The target is the response regulator UvrY from Dyadobacter.

Target sequence: MKHILIAEDHAVVRIGTKHLLQSLIPDAVVSDVDDFDKIIQAIDVQYYDLLILDINIPGGNNTKMVELIRAKSPSIKILMFSSYDEQLYGLLYLQAGADGYLSKDAPEEEFKSAVLSVLNNRKYMSQDMQQLNINRLINPKEFMPDPVVTLSPRETDVMNLLKEGLGTAKIAEKLNLQLSTVSTYKARIFEKLGVKNIVELITKIK

Starting minibinder sequence: SARRAYLERRLELLQQAYAKYSEYAREYEEEIEEAERAAKTSDDPEDAREELEMLKRNAEILITLMEQTAILIELTLQALQ

In silico complex, binder last:
């Protein structure tokens, strides 16, 4: 016997969701709440197999509510049910601990598939959402500087002065640093950029 | 099948991305450790603190990207079953 909790403050959506669940899982015990504090109270007193969670539930906001629910009930399945654009929010909520993310605009058959997948210990995200995020994630250089070759703000300052032709002593004076500190920055700049001297530095950075 | 070949290629690309993120994560960890040691003897302590904070913020972003990639890998593996 499955125990399912619906967290939704809009009565029409709540009633429709309950009817879909009872059609899909006729012996399920379906309860509902209309704000975040009531979610916390409910999971304190009984275990639920599934929580269907409206992203806009009063008293809850963003991924922090998912993190709090997960901390209190580590094994509960959480299906986000959202009017928000899946492209922007789906992975964020799965990362926070939700098991699925589904648009309220999705067809009833997709709702049923998402519920069954999540109850069967599988994650759920639409194929369209998956494809959009795959294109973003498979090109990591577009989103993260490579730490081995990325200069710090201070290293960038020193590099720019080196390119202007200032010697180490003058750079130290200008930046109010010890000569040894500037030499250390210079060595790290050369290592990070894979160059051996100033001529190579100027050529590589152009 | 064509669908299976597509999903296997998708998995390969995601695994390659995850491996690259993991490589960056190890490099950031090394840079953070070096920055912590350098900060103890720095004659520019405000710059040393700012550099360390920047490295830590970038490492947090990187962990986020790794976790997102791992989720897509899991979803792709599910589709292959």
């Amino acid at each position: 016997m499955k125990h399912i909790l619906i967290a939704e403050d809009h009565a029409v959506v709540r009633i429709g969701t309950k009817h879909l669940l009872q059609s899909l899982i006729p012996d399920a015990v379906v309860s509902d709440v209309d704000d975040f504090d009531k979610i916390i109270q409910a999971i304190d007193v009984q275990y639920y197999d599934l929580l269907i969670l409206d992203i806009n539930i009063p008293g809850g906001n963003n991924t922090k509510m998912v993190e709090l629910i997960r901390a209190k009930s580590p094994s509960i399945k959480i299906l986000m049910f959202s009017s928000y654009d899946e492209q922007l929010y789906g992975l964020l909520y799965l990362q926070a601990g939700a098991d699925g993310y589904l648009s309220k605009d999705a067809p009833e058959e997709e709702f049923k598939s998402a519920v069954l997948s999540v109850l069967n210990n599988r994650k759920y995200m639409s194929q369209d959402m998956q494809q959009l995020n795959i294109n973003r994630l498979i090109n990591p250089k577009e989103f993260m500087p490579d730490p081995v070759v990325t200069l710090s703000p201070r290293e960038t300052d020193v590099m720019n002065l080196l390119k202007e032709g200032l010697g180490t002593a003058k750079i130290a004076e200008k930046l109010n640093l010890q000569l040894s500190t500037v030499s250390t920055y210079k060595a790290r700049i050369f290592e990070k950029l894979g160059v051996k001297n100033i001529v190579e530095l100027i050529t590589k950075i152009k | 099948s064509a669908r299976r070949a597509y999903l296997e290629r998708r998995l390969e690309l995601l695994q390659q991305a995850y491996a690259k993120y993991s490589e960056y994560a190890r490099e950031y960890e090394e840079e953070i450790e070096e920055a912590e040691r350098a900060a103890k003897t720095s004659d520019d302590p405000e710059d040393a603190r700012e550099e360390l904070e920047m490295l830590k913020r970038n490492a947090e972003i990187l962990i986020t990207l790794m976790e997102q990639t791992a989720i897509l890998i899991e979803l792709t593996l599910q589709a292959l079953q």

All structures and binding outcomes described here were predicted by computation, and none was measured in an experiment.

## Candidate 1: L62A

The L62A swap, in the binder's second helix, was superior to the starting design by the score and became the baseline. Leucine and alanine alike only grazed the target's Met144. The differences lay nearby, where the target's Leu137 lost its contact with binder Gln68 and settled against binder Tyr21 and Leu65. A smaller side chain may have let the neighbours rearrange around this hydrophobic patch.

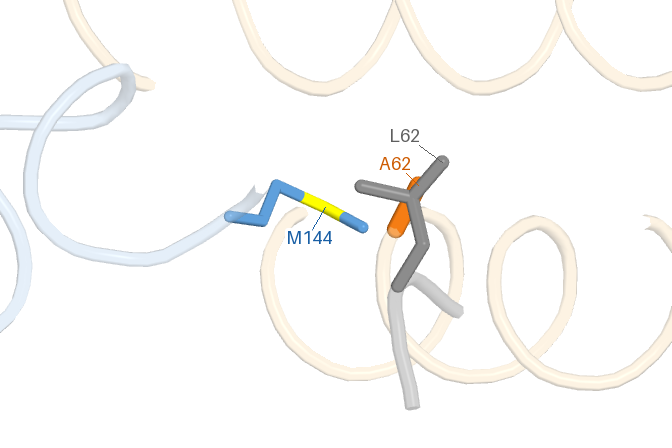
L62A beside target Met144, with the old side chain in gray, the new one in orange and target residues in blue. These views use one predicted model apiece and draw its polar contacts as dashes; the text follows the consensus of the predictions, so the two can differ.

## Candidate 2: Q68G

Q68G, further along the second helix, was expected to hurt and was dropped. The glutamine had rested against target Leu91, whereas glycine hardly reached Leu91, Gln95 or Leu137. The binder's Glu67 also lost its hydrogen bond and packing with target Gln95, although the backbone of binder Thr64 picked up a bond to that residue. Lost packing and glycine's poor helix propensity could both have contributed.

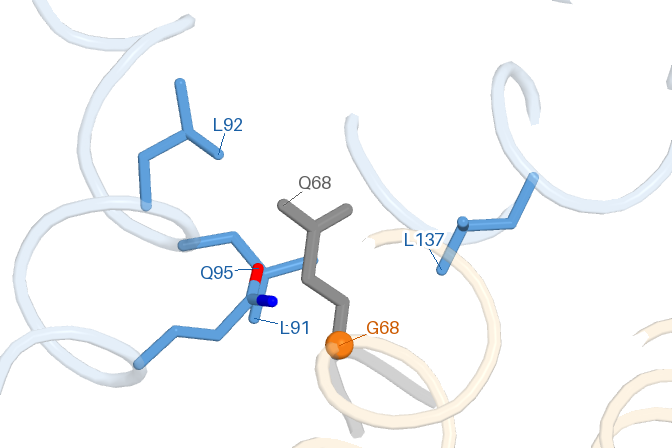
Q68G with target Leu91, Leu92, Gln95 and Leu137.

## Candidate 3: E31L

In the first helix, E31L scored about level with the baseline and was not kept. The glutamate had no consistent partner, while leucine lay against target Pro147. Binder Tyr28 gained contacts with target Met144 and Thr150, and binder Asp47 bonded to Ser152, but the binder's loop let go of target Thr181 and Leu177. The gains and losses may have cancelled.

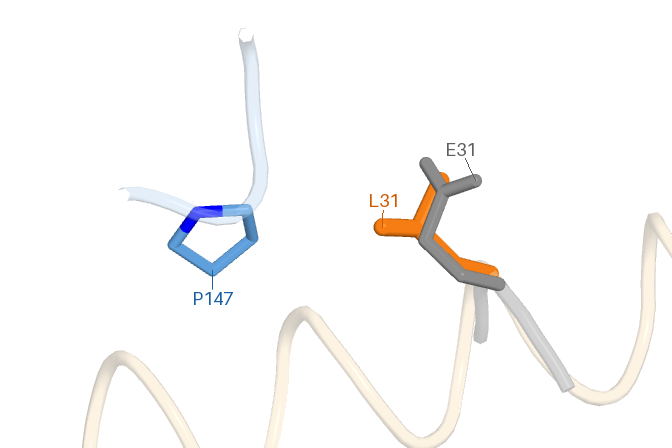
E31L next to target Pro147.

## Candidate 4: I61F

The second-helix swap I61F was expected neither to help nor to hurt, so isoleucine stayed. Both side chains leaned on target Met144, which binder Tyr28 now also touched. The site apparently had room for an aromatic ring but gained little from the extra hydrophobic surface.

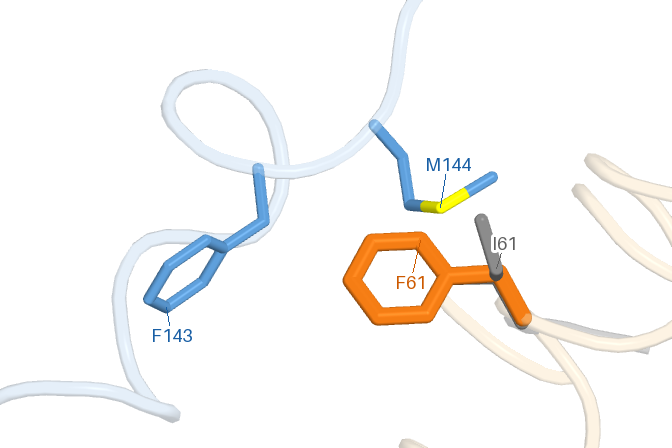
I61F with target Phe143 and Met144.

## Candidate 5: R10Q

R10Q, early in the first helix, made no real difference to the score, and the baseline stood. Arginine had hydrogen-bonded to target Gln130 and lain along Ile134. Glutamine retained only the Ile134 contact, which suggests that the hydrogen bond was worth little, as is common where water competes for polar groups.

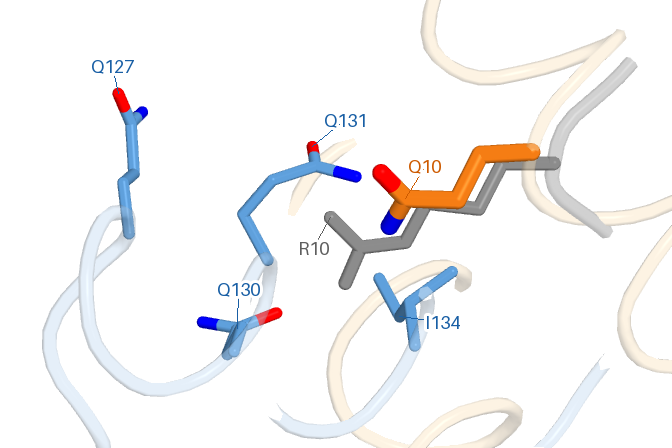
R10Q among target Gln127, Gln130, Gln131 and Ile134.

## Candidate 6: Q78I

Near the end of the second helix, Q78I proved inferior by the score and was set aside. Isoleucine preserved the packing and backbone hydrogen bond with target Arg122, but it had no amide to bond with the backbone of target Lys123. Binder Glu74 gained a salt bridge to that lysine, which apparently did not compensate. Unlike the bond from binder Arg10, this one seemed to matter, perhaps because a main-chain partner holds a more fixed position.

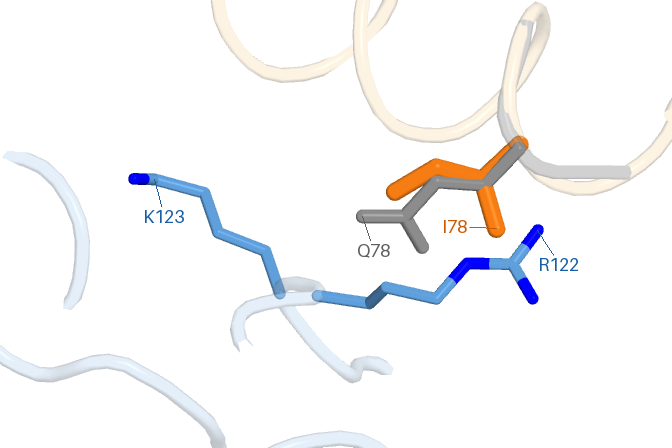
Q78I beside target Arg122 and Lys123.

## Candidate 7: L65I

L65I, in the middle of the second helix, was expected to hurt and was not adopted. Leucine had spanned target Leu137 and Met144. Isoleucine met Phe143 instead, and binder Tyr21 lost its packing against target Leu137. The two isomers are equal in size, so shape is the likelier cause: isoleucine branches right beside the backbone and may have fitted awkwardly among its neighbours.

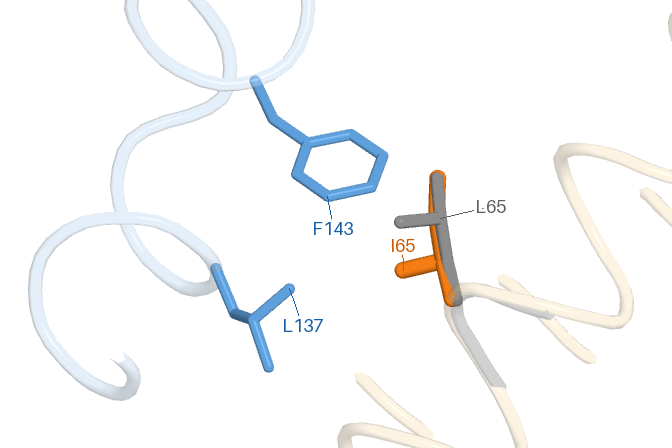
L65I with target Leu137 and Phe143, the old binder superimposed on the new pose.

## Candidate 8: E50W

With E50W in the second helix, the design was neither superior nor inferior by the score, and the swap was left out. Glutamate had made no lasting contact, whereas tryptophan covered target Ser152 and Pro153. Meanwhile binder Tyr24 came away from target Asp146 and Pro147, and binder Asp47 gained a bond to Ser152 but approached the like-charged Glu155 of the target. Contact seems to have been redistributed with no net benefit.

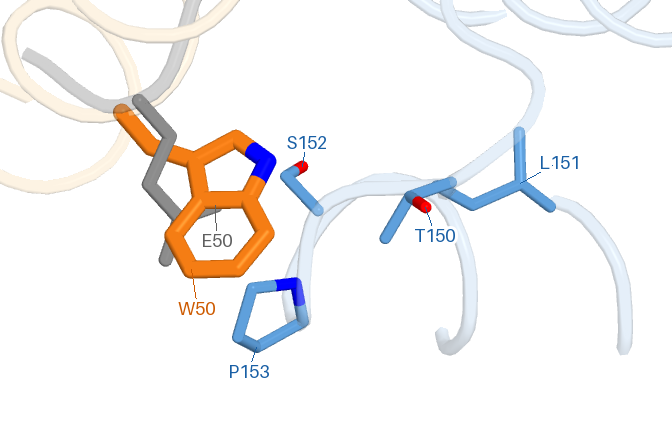
E50W with target Thr150, Leu151, Ser152 and Pro153.

## Candidate 9: L75E

L75E, late in the second helix, was far inferior by the score and was discarded. Leucine had nestled among target Lys123, Tyr124, Met125 and Gln130. The variant could not be placed reliably on the target, so its contacts are unknown. A reasonable inference is that this sheltered site could not repay the cost of stripping water from a carboxylate.

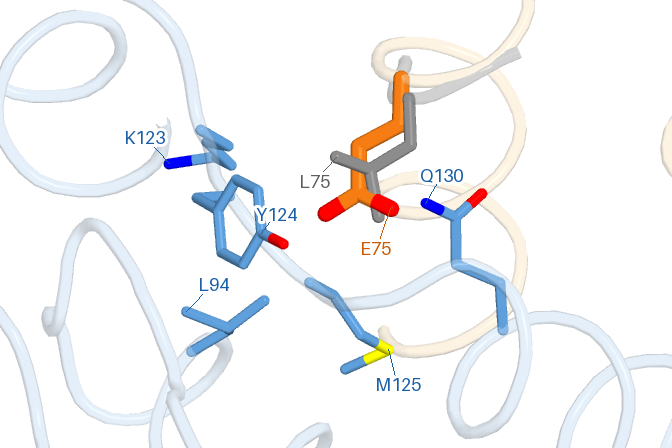
L75E overlaid on the earlier design's pose, with target Leu94, Lys123, Tyr124, Met125 and Gln130.

## Candidate 10: L65A

The L65A swap was expected to help, and it joined L62A in the baseline. Alanine gave up leucine's contacts with target Leu137 and Met144 and touched Phe143. On the binder's first helix, Tyr21 gained target Phe143, Tyr28 gained Met144, and Leu14 shifted from Ile134 to Ile138.

Isoleucine had also reached target Phe143 yet fared worse, so that contact alone cannot explain the result. More plausibly, a small, helix-favoring residue let the surrounding side chains close onto the target.

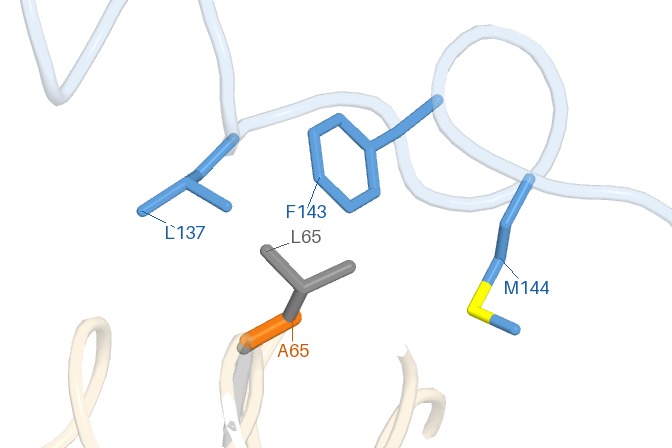
L65A with target Leu137, Phe143 and Met144.

## Candidate 11: T69V

The score hardly moved with T69V in the second helix, and threonine was retained. Threonine had only brushed target Leu137, while valine packed against it. Exchanging a hydroxyl for a methyl suits a leucine neighbour, but the added contact was apparently too modest to matter.

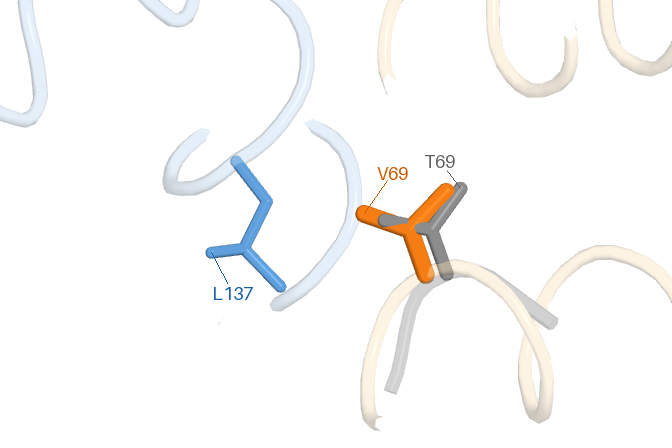
T69V next to target Leu137.

## Candidate 12: L14W

L14W, in the first helix, was expected to hurt badly and went no further. Leucine had touched target Ile138, and tryptophan spread across Ile134, Leu137 and Ile138. At the same time, binder Arg10 lost its bond to target Gln130 and binder Leu72 lost contact with Asn133. Since R10Q had shed the same bond harmlessly, the likelier problem was the bulky indole wedging into an already close fit.

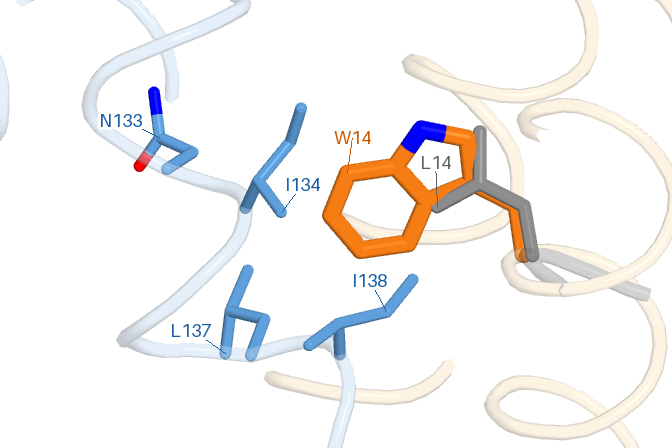
L14W among target Asn133, Ile134, Leu137 and Ile138.

## Candidate 13: D43N

In the loop between the binder's helices, D43N had no appreciable effect on the score and was not carried forward. Aspartate had packed against and hydrogen-bonded to target Gln178 and Thr181, while asparagine merely skimmed Thr181. Binder Asp44 also lost target Leu177. In exchange, binder Asp47, Glu51 and Met54 engaged target Ser152, Lys192 and Thr150, respectively, so the loop's contacts looked replaceable.

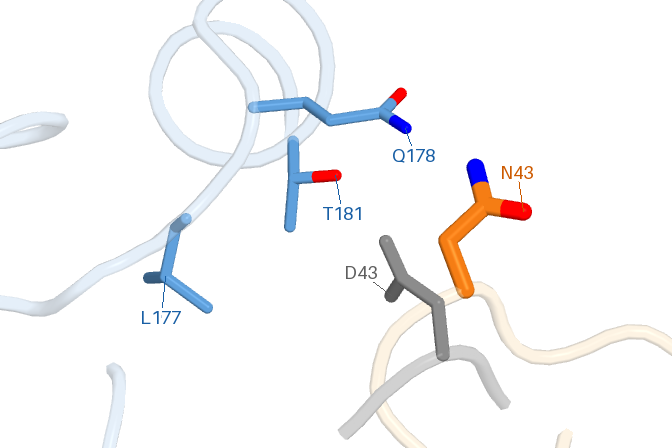
D43N with target Leu177, Gln178 and Thr181.

## Candidate 14: E31L

Tried again on the baseline that now carried L65A, E31L was superior by the score and was kept. Leucine turned a glancing contact with target Pro147 into proper packing, a natural match for proline's nonpolar ring. Binder Tyr28 and Asp47 again bonded to target Thr150 and Ser152 as the loop shed contacts, and this time binder Glu51 formed a salt bridge with target Lys192.

The two E31L candidates differed only at position 65, so the swap's value appeared to depend on that background. The contacts do not settle why.

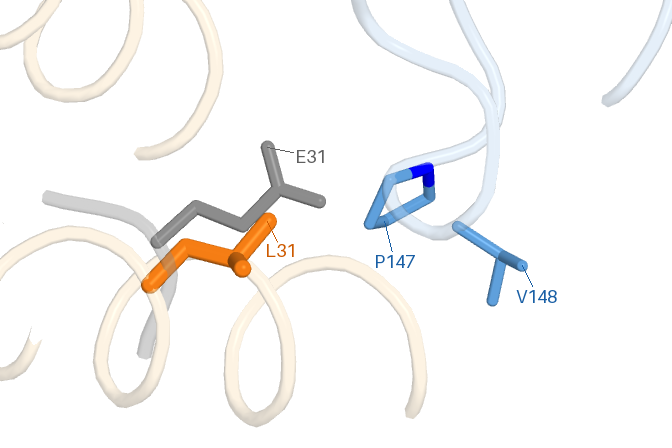
E31L beside target Pro147 and Val148.

## Candidate 15: L72Y

The second-helix swap L72Y came out far inferior by the score, leaving the baseline unchanged. Leucine had fitted against target Leu91, Asn133 and Ile134. Tyrosine added Met125, Gln130 and Leu137, plus a hydrogen bond to Asn133. However, binder Glu67 and Gln68 lost their bonds to target Gln95 and Arg136, respectively, and binder Leu75 lost Met125. As with L14W, a larger residue seems to have won its contacts at its neighbours' expense.

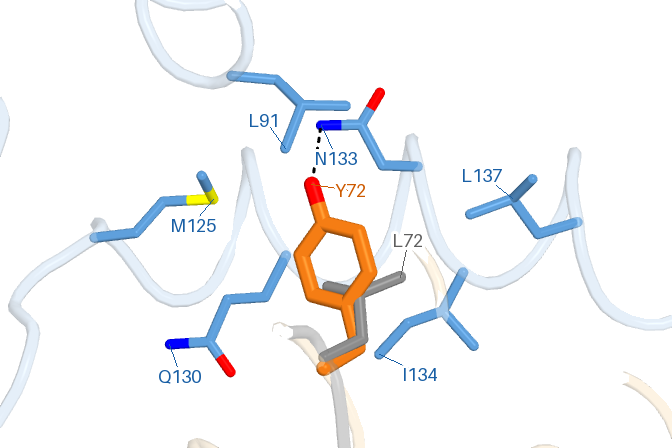
L72Y among target Leu91, Met125, Gln130, Asn133, Ile134 and Leu137.

## Candidate 16: E46M

Neither help nor harm was expected from E46M, at the start of the second helix, and it was passed over. Glutamate had scarcely reached target Arg154, and methionine found no stable partner. The position probably lay too far out for its chemistry to count.

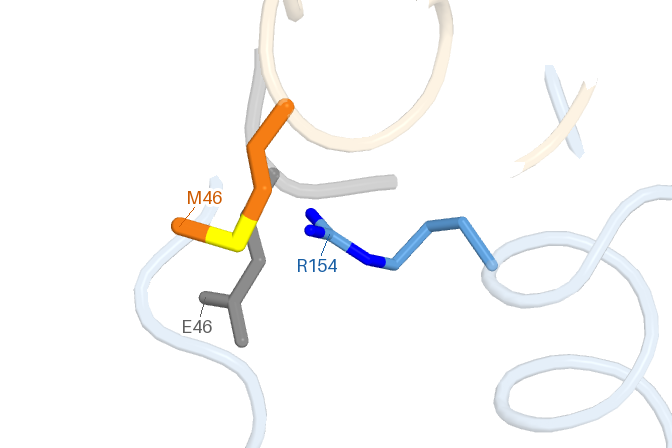
E46M near target Arg154.

## Candidate 17: L75F

L75F scored on a par with the baseline, so leucine remained. Phenylalanine held the same contacts with target Lys123, Tyr124, Met125 and Gln130, and also reached Leu94. Taken with L75E, this suggests that the site needed a hydrophobic residue but allowed some latitude in size.

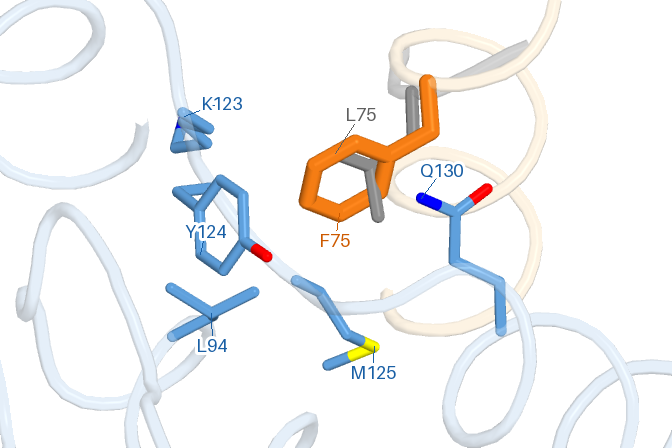
L75F with target Leu94, Lys123, Tyr124, Met125 and Gln130.

## The final design and what the predictions favor

The best design combined E31L, L62A and L65A. It was far superior to the start by the score, and its interface was predicted with confidence.

Final sequence: SARRAYLERRLELLQQAYAKYSEYAREYEELIEEAERAAKTSDDPEDAREELEMLKRNAEIAITAMEQTAILIELTLQALQ

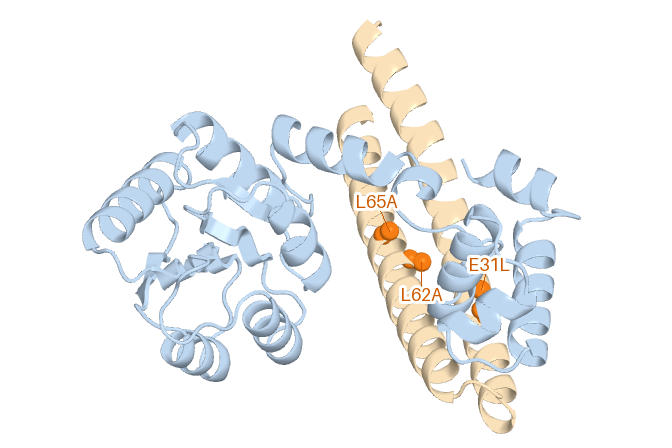
The whole final complex, with the target in pale blue, the binder in pale orange and the side chains that differ from the start as orange spheres.

The predictions favored hydrophobic side chains sized to their sites. Binder Leu14 lay against target Ile138, binder Leu72 against Leu91, Asn133 and Ile134, and binder Leu75 against Lys123 through Met125 and Gln130. Phenylalanine was tolerated at binder positions 61 and 75. Alanine was preferred to leucine at 62 and 65, facing target Met144 and Phe143, probably because it let the first helix's tyrosines settle onto the target. With both alanines present, leucine was favored at 31, against target Pro147.

Among the binder's polar residues, the predictions supported keeping Gln68, which in the final model bonded to target Gln95 and Arg136, and Gln78, which reached the backbone of target Lys123. The swaps tried at binder positions 10, 43, 46, 50 and 69 changed little.

The binder features predicted to be most costly were a negative charge at 75 and large aromatics at 14 or 72, followed by glycine at 68 and isoleucine at 65 or 78. On this target, the predictions favored side chains that left their neighbours well seated over those that simply touched more surface.